# Redesigning a minibinder for a pectinesterase inhibitor domain

The target is a pectinesterase inhibitor domain-containing protein from Rhamnaceae, and the binder is a 70-residue miniprotein. All structures and outcomes here are computed, with no experimental confirmation.

Target sequence: MDPPSHLLTSFTICVLLFLSSPSQADDESPSLENSSSKLVISVCKETLNPSECEETLATIPKARTVRTLNALAHLTLRLAVSYAKESLDFVNEMVKTNTSEPIKQCAFWYREVLASFQSALGELHEDISSANYDIKVAGDNSDSCEEGLAKLPVPSLTARNAQIKLYSSIGFVITSRMDV

Starting binder: NKEEEIKKLEKRIKRYQEKIDRAEASYEYTGGKPPPPAYPSSLDPKEALEYFKKFMEDKIKKVRKKIEEL

The predicted pose of the binder on its target:
Amino acid sequence: MDPPSHLLTSFTICVLLFLSSPSQADDESPSLENSSSKLVISVCKETLNPSECEETLATIPKARTVRTLNALAHLTLRLAVSYAKESLDFVNEMVKTNTSEPIKQCAFWYREVLASFQSALGELHEDISSANYDIKVAGDNSDSCEEGLAKLPVPSLTARNAQIKLYSSIGFVITSRMDV
Amino acid sequence: NKEEEIKKLEKRIKRYQEKIDRAEASYEYTGGKPPPPAYPSSLDPKEALEYFKKFMEDKIKKVRKKIEEL
């Protein structure tokens, strides 16, 4: 009955370098559903991928307590803008060593993604219908990048395109509800 | 006050025009792939671009009306 595990607790934390090991998800994973707000759960049900929506928003502590669509939209779009900036930097670095046309086209589309999310964020309080449209455009721009990769698969860009599309889906649901 | 509000509204008009310009540039860059319309999704590429331009032009018209009322 004694926890033989005081060293094991320290060792388990060292073996949460098991985060380098996929096995810890089976016992110690907290339920993400318990940490998601009712608003987040409701919004995510309407997105392209409800579970990835909840996981993405769970990275924002404030999203767990947000009670308004307006606040959730701002949090979502700030995260989307940050991700778009990182993604643009990523593809711009890739272009320096890979000048293939599909990758250069993705650099163009990622500039458009960033511009669209930034425009949407700046218009949330003044023009919801324009913000809603810009959010959709951001997702479609990532689709345009992905279409160019059909004959030159680049898994890292495909993963980023999927995440951008997810942000677009989340923001579109939120702003569609705000645009009554 | 009045002048500051007018400047904010003029900046908004400029933003809408920039969206039109970017949509046209994207259309030309793709050889005719549209900017994606939020609605309706069934238009051919040229019609989708014109729908988007009209959507932005309607917003510009509304803002100009606000300026005239100041």

The binder has two helices joined by a loop. On the first, R12, K19 and R22 form salt bridges with acidic target residues, while Y29 and T30 rest against target F108 and W109. On the second, F52 and F55 meet target Y133, and K59 pairs with target D127.

## Step 1: P37A

Problem: Binder loop residue P37 grazes target Y133. If the starting design acquires P37A, which way would binding move?

Solution: Probably nowhere; the prediction stays flat. Alanine makes no lasting contact, suggesting that the proline's touch adds little. P37 stays.

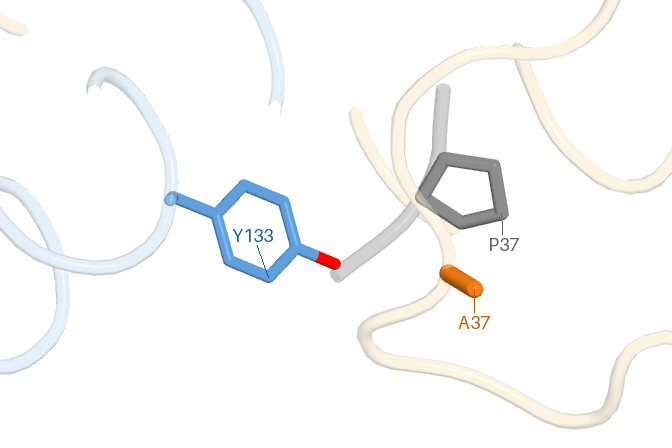
P37A near target Y133, with the old side chain gray, the new one orange and target residues blue. Here and below, any dashes link polar atoms that lie close in one sampled model; only those that persist from model to model count as bonds in the text.

## Step 2: R22T

Problem: Binder R22 pairs with target E112. Before I order R22T, should I expect better or worse binding?

Solution: Worse, by prediction. The variant has no reliable pose, plausibly because short, neutral threonine cannot replace the salt bridge.

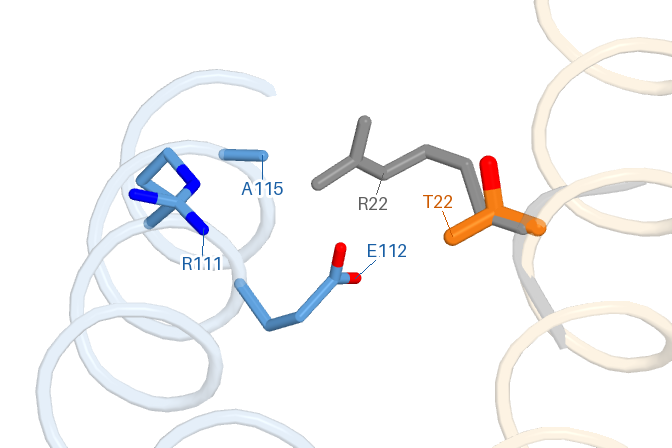
R22T overlaid on the earlier pose, near target R111, E112 and A115.

## Step 3: K8R

Problem: K8, on the binder's first helix, has no lasting target contact. Is K8R worth synthesizing for tighter binding?

Solution: Probably not; predicted binding looks unchanged. Arginine finds no partner either, and binder K19 loses its hydrogen bond to target S130 at no apparent cost. K8 stays.

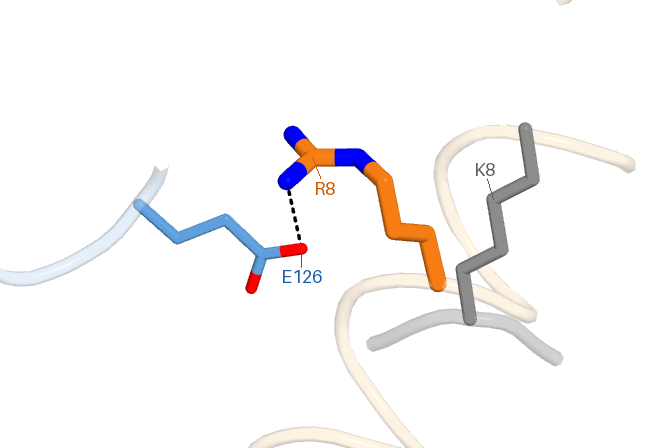
K8R with target E126.

## Step 4: P36L

Problem: Binder loop residue P36 has no regular partner on the target. Does P36L enhance binding?

Solution: No, modelled binding is essentially unaltered. Leucine only brushes target Y133 and D140, probably too lightly to matter, and is not kept.

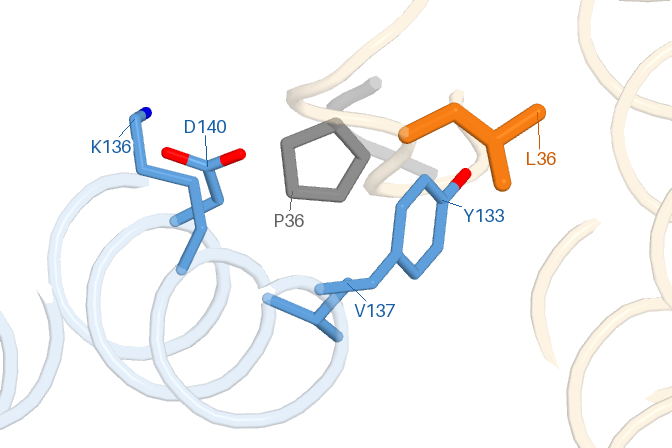
P36L near target Y133, K136, V137 and D140.

## Step 5: Y39T

Problem: Binder loop residue Y39 lightly touches target F172. Where would Y39T send binding?

Solution: Downward, the prediction says, with no dependable pose. So faint a contact does not explain the loss; tyrosine may help shape the loop.

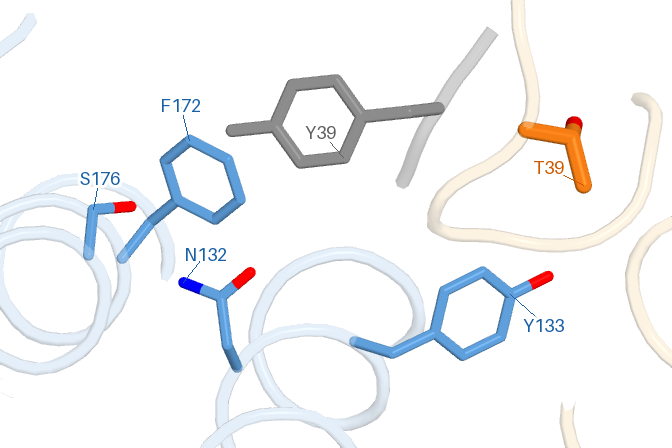
Y39T overlaid on the earlier pose, near target Y133 and F172.

## Step 6: F55M

Problem: F55, on the binder's second helix, leans on target Y133. If I order F55M, would it bind better or worse?

Solution: Better; predicted binding improves, making this the best design so far. Methionine still meets Y133, and binder R22 gains contact with target A115, while hydrogen bonds to target S129 and S130 disappear. A flexible side chain may let the helices settle differently.

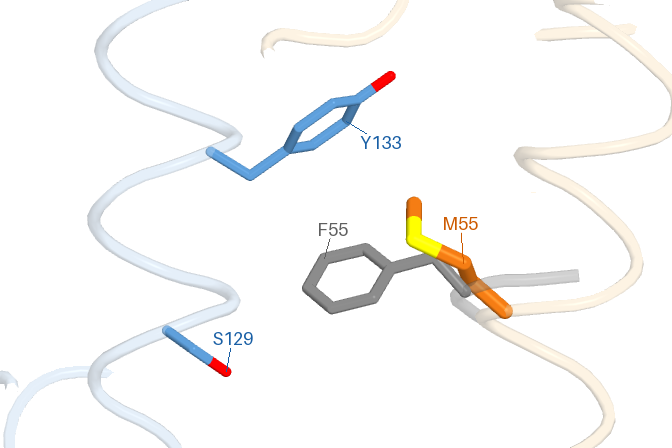
F55M near target S129 and Y133.

## Step 7: R22Y

Problem: Binder R22 now touches target A115 as well as pairing with E112. Is R22Y worth making for a tighter grip?

Solution: No, it is predicted to bind far worse. No convincing pose emerges; a neutral ring seems a poor substitute for a flexible cation beside glutamate.

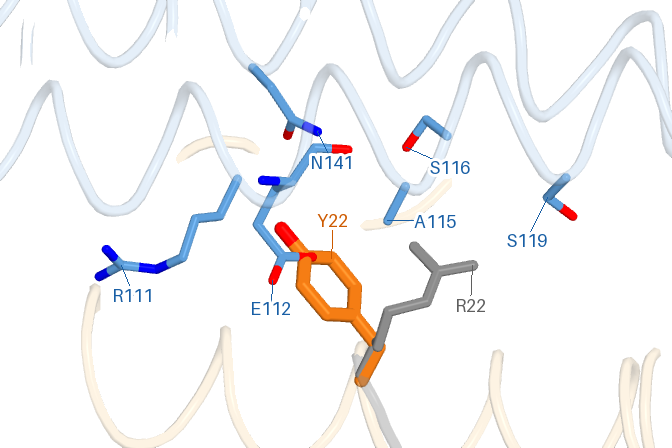
R22Y overlaid on the earlier pose, near target E112, A115 and S116.

## Step 8: R22N

Problem: Binder R22 still contacts target E112 and A115. Is binding enhanced by R22N?

Solution: No, computed binding is greatly diminished, and the pose is uncertain. Like threonine and tyrosine, asparagine lacks arginine's long reach to a charged tip, a likely shared cause.

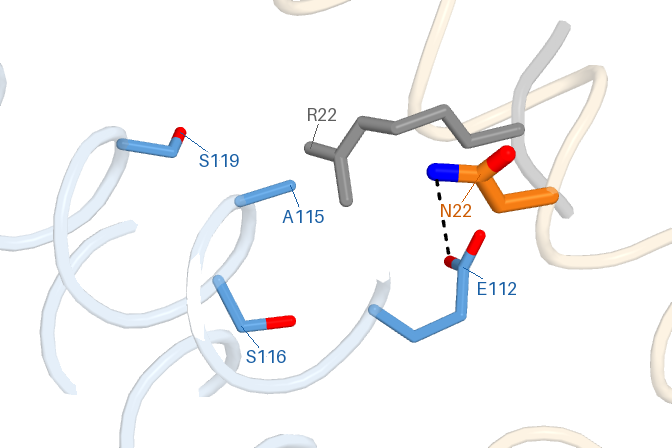
R22N near target E112, A115, S116 and S119.

## Step 9: R15E

Problem: R15, on the binder's first helix, lies against target G122 and E123 and pairs with E126. Which direction would binding take with R15E?

Solution: Steeply downward in the prediction, with no trustworthy pose. Reversing the charge probably turns attraction to these glutamates into repulsion.

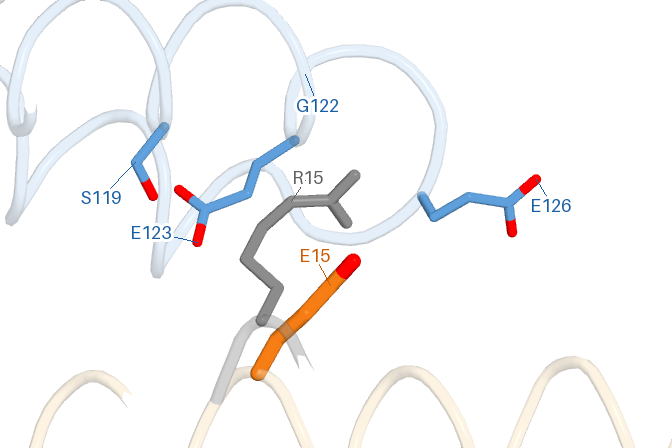
R15E near target G122, E123 and E126.

## Step 10: R12H

Problem: Binder R12 rests on target E126 and forms a salt bridge with it. Would ordering R12H get me a better or worse binder?

Solution: Worse; predicted binding drops. Histidine still touches E126 without the bridge, and binder R15 loses its own bridge to E126. Leaving that glutamate unpaired may be the cost.

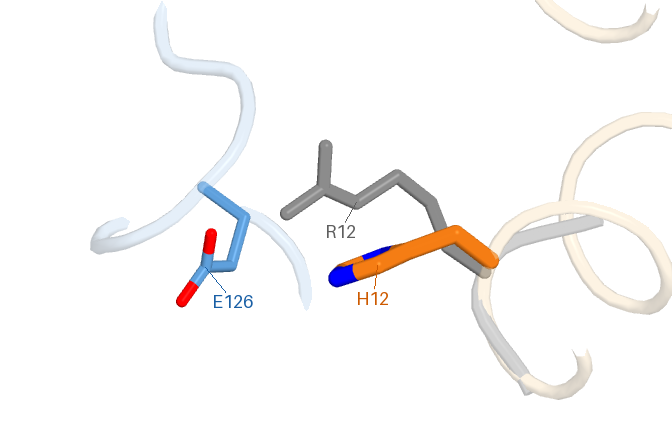
R12H beside target E126.

## Step 11: S26I+Y29F

Problem: On the binder's first helix, S26 touches target F108, and Y29 touches target Q105 and F108. Does S26I+Y29F merit synthesis?

Solution: Yes, tighter binding is expected, and both replacements are kept. I26 spreads across target F108, W109 and E112, while F29 preserves the tyrosine's contacts. Binder K33 and the P36 backbone gain hydrogen bonds to target S144 and Y133, respectively. Better hydrophobic cover of the aromatic patch probably helps, though neither replacement can be credited alone.

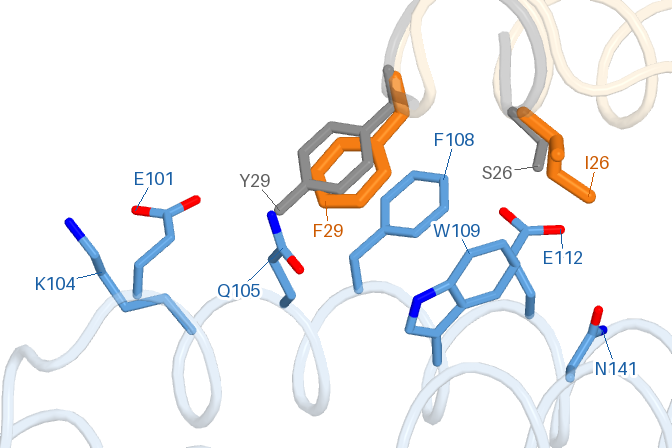
S26I+Y29F near target Q105, F108, W109 and E112.

## Step 12: R12Q

Problem: Binder R12 remains salt-bridged to target E126. Does R12Q strengthen binding?

Solution: Yes, modelled binding is enhanced, and Q12 carries forward. Glutamine touches E126 without a salt bridge, and binder K19 nestles against target D134. Unlike histidine earlier, glutamine leaves binder R15 paired with E126, which may explain the difference.

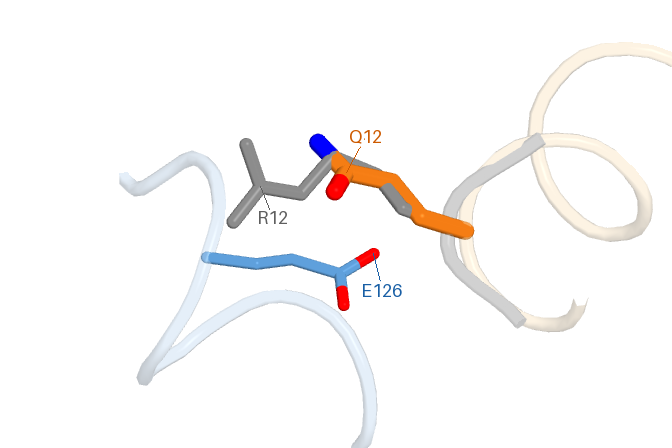
R12Q beside target E126.

## Step 13: K19Y

Problem: Binder K19 bridges target E123 and D134. If the best design so far acquires K19Y, how would binding move?

Solution: Sharply downward, as computed, with no settled pose. A bulky, uncharged ring probably cannot satisfy these carboxylates.

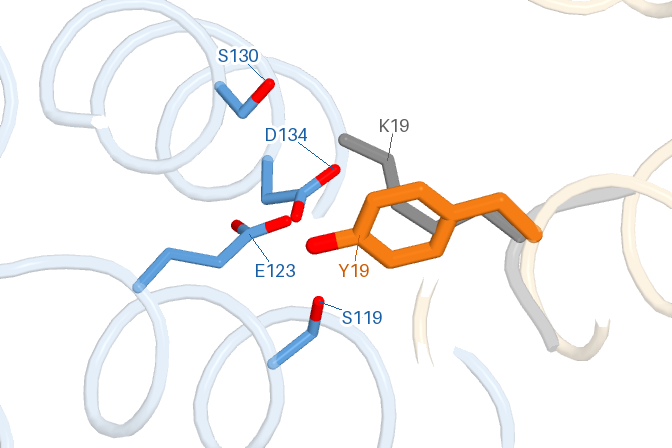
K19Y overlaid on the earlier pose, near target E123, S130 and D134.

## Step 14: Q12M+R22S

Problem: Binder Q12 touches target E126, while binder R22 now rests on target A115 and hydrogen-bonds to S116. I'm considering Q12M+R22S: is it better or worse?

Solution: Worse, according to the prediction. M12 keeps the E126 contact, S22 hydrogen-bonds to target E112, and binder R15 and A25 gain contacts with target E123 and F108. These contacts do not explain the drop, and neither replacement can be singled out.

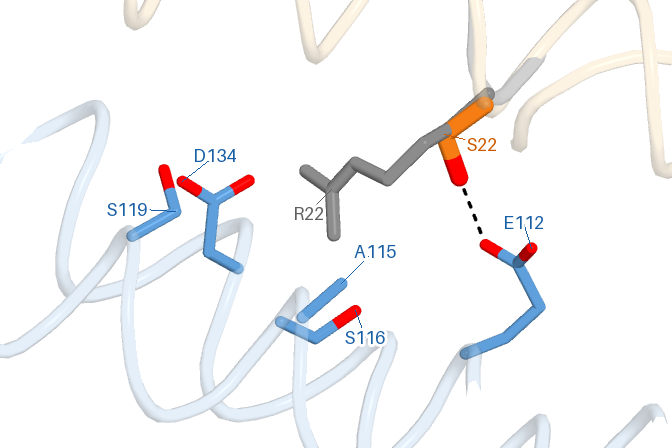
R22S near target E112, A115 and S116.

## Step 15: P36R

Problem: Binder P36 now touches target V137, and its backbone hydrogen-bonds to target Y133. Is P36R worth synthesizing?

Solution: Yes, predicted binding improves, and R36 is kept. Arginine retains the backbone bond, lies along target Y133 and K136, and forms a salt bridge with D140. That pairing, unavailable to leucine, seems to outweigh the like charge of K136 and the loss of binder R22's bond to target S116.

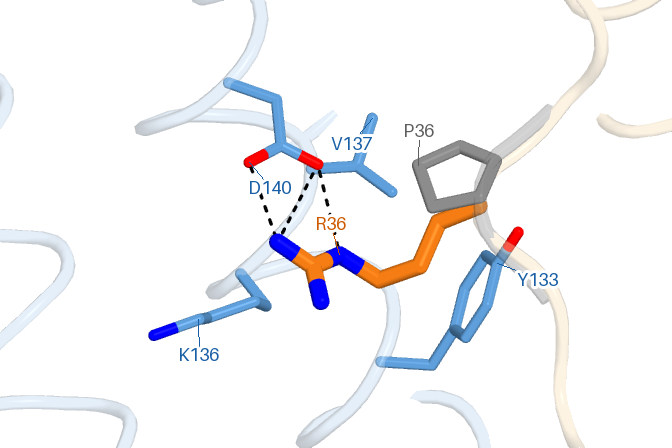
P36R near target Y133, K136, V137 and D140.

## Step 16: K19Q

Problem: Binder K19 still pairs with target E123 and D134. Does K19Q enhance binding?

Solution: No, predicted binding is greatly diminished. Glutamine hydrogen-bonds to target E123, S130 and D134, binder R22 pairs with D134, and binder Y16 leans on target D127. Neutral hydrogen bonds apparently cannot replace lysine's charge here.

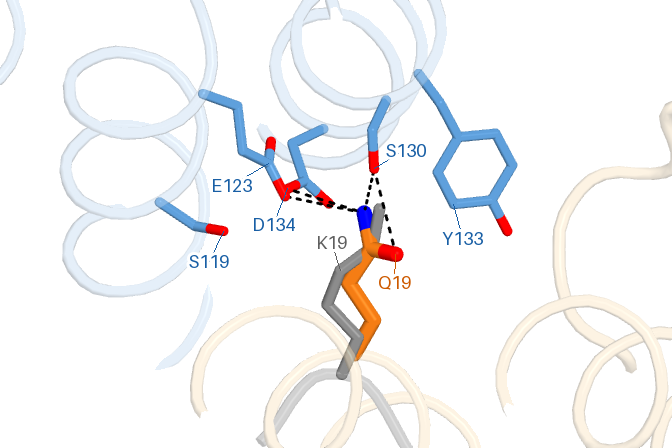
K19Q near target E123, S130 and D134.

## Step 17: K19Y

Problem: Binder K19 bridges the same target residues, E123 and D134. With binder R36 now present, where would K19Y take binding?

Solution: Far downward again in the prediction, with no credible pose. As with glutamine, the missing charge is the likely cause.

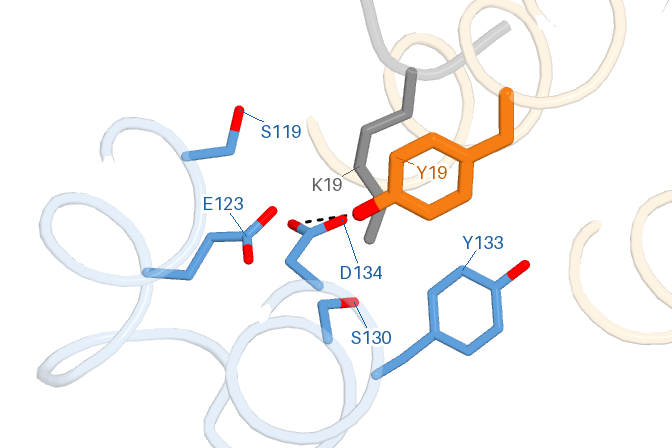
K19Y near target E123, S130, Y133 and D134.

## What this target wants

The best design overall carries R12Q+S26I+Y29F+P36R+F55M. It is predicted to bind far better than the start, with a confidently modelled interface.

Final binder: NKEEEIKKLEKQIKRYQEKIDRAEAIYEFTGGKPPRPAYPSSLDPKEALEYFKKMMEDKIKKVRKKIEEL

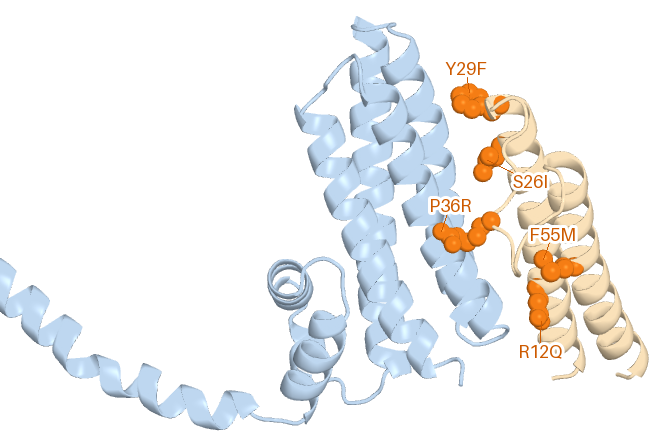
The final complex, with the target pale blue, the binder pale orange and side chains that differ from the start as orange spheres.

The predictions favor positive binder side chains facing the target's acids: R15 at E126, K19 between E123 and D134, and R36 at D140. Binder position 12 does well with neutral glutamine while R15 holds its bridge. Arginine remains preferred at binder position 22, although its original salt bridge is absent from the final model.

They also favor hydrophobic binder residues: I26 and F29 together over target F108 and W109, and flexible methionine at position 55. Binder Y16 and K59 hold target D127, and binder F52 meets target Y133, but these positions are untested.

In the binder, the predictions argue against neutralizing K19, reversing the charge of R15, placing histidine at position 12, or trading R22 for threonine, asparagine or tyrosine. They also caution against shrinking Y39 to threonine, however lightly it touches the target.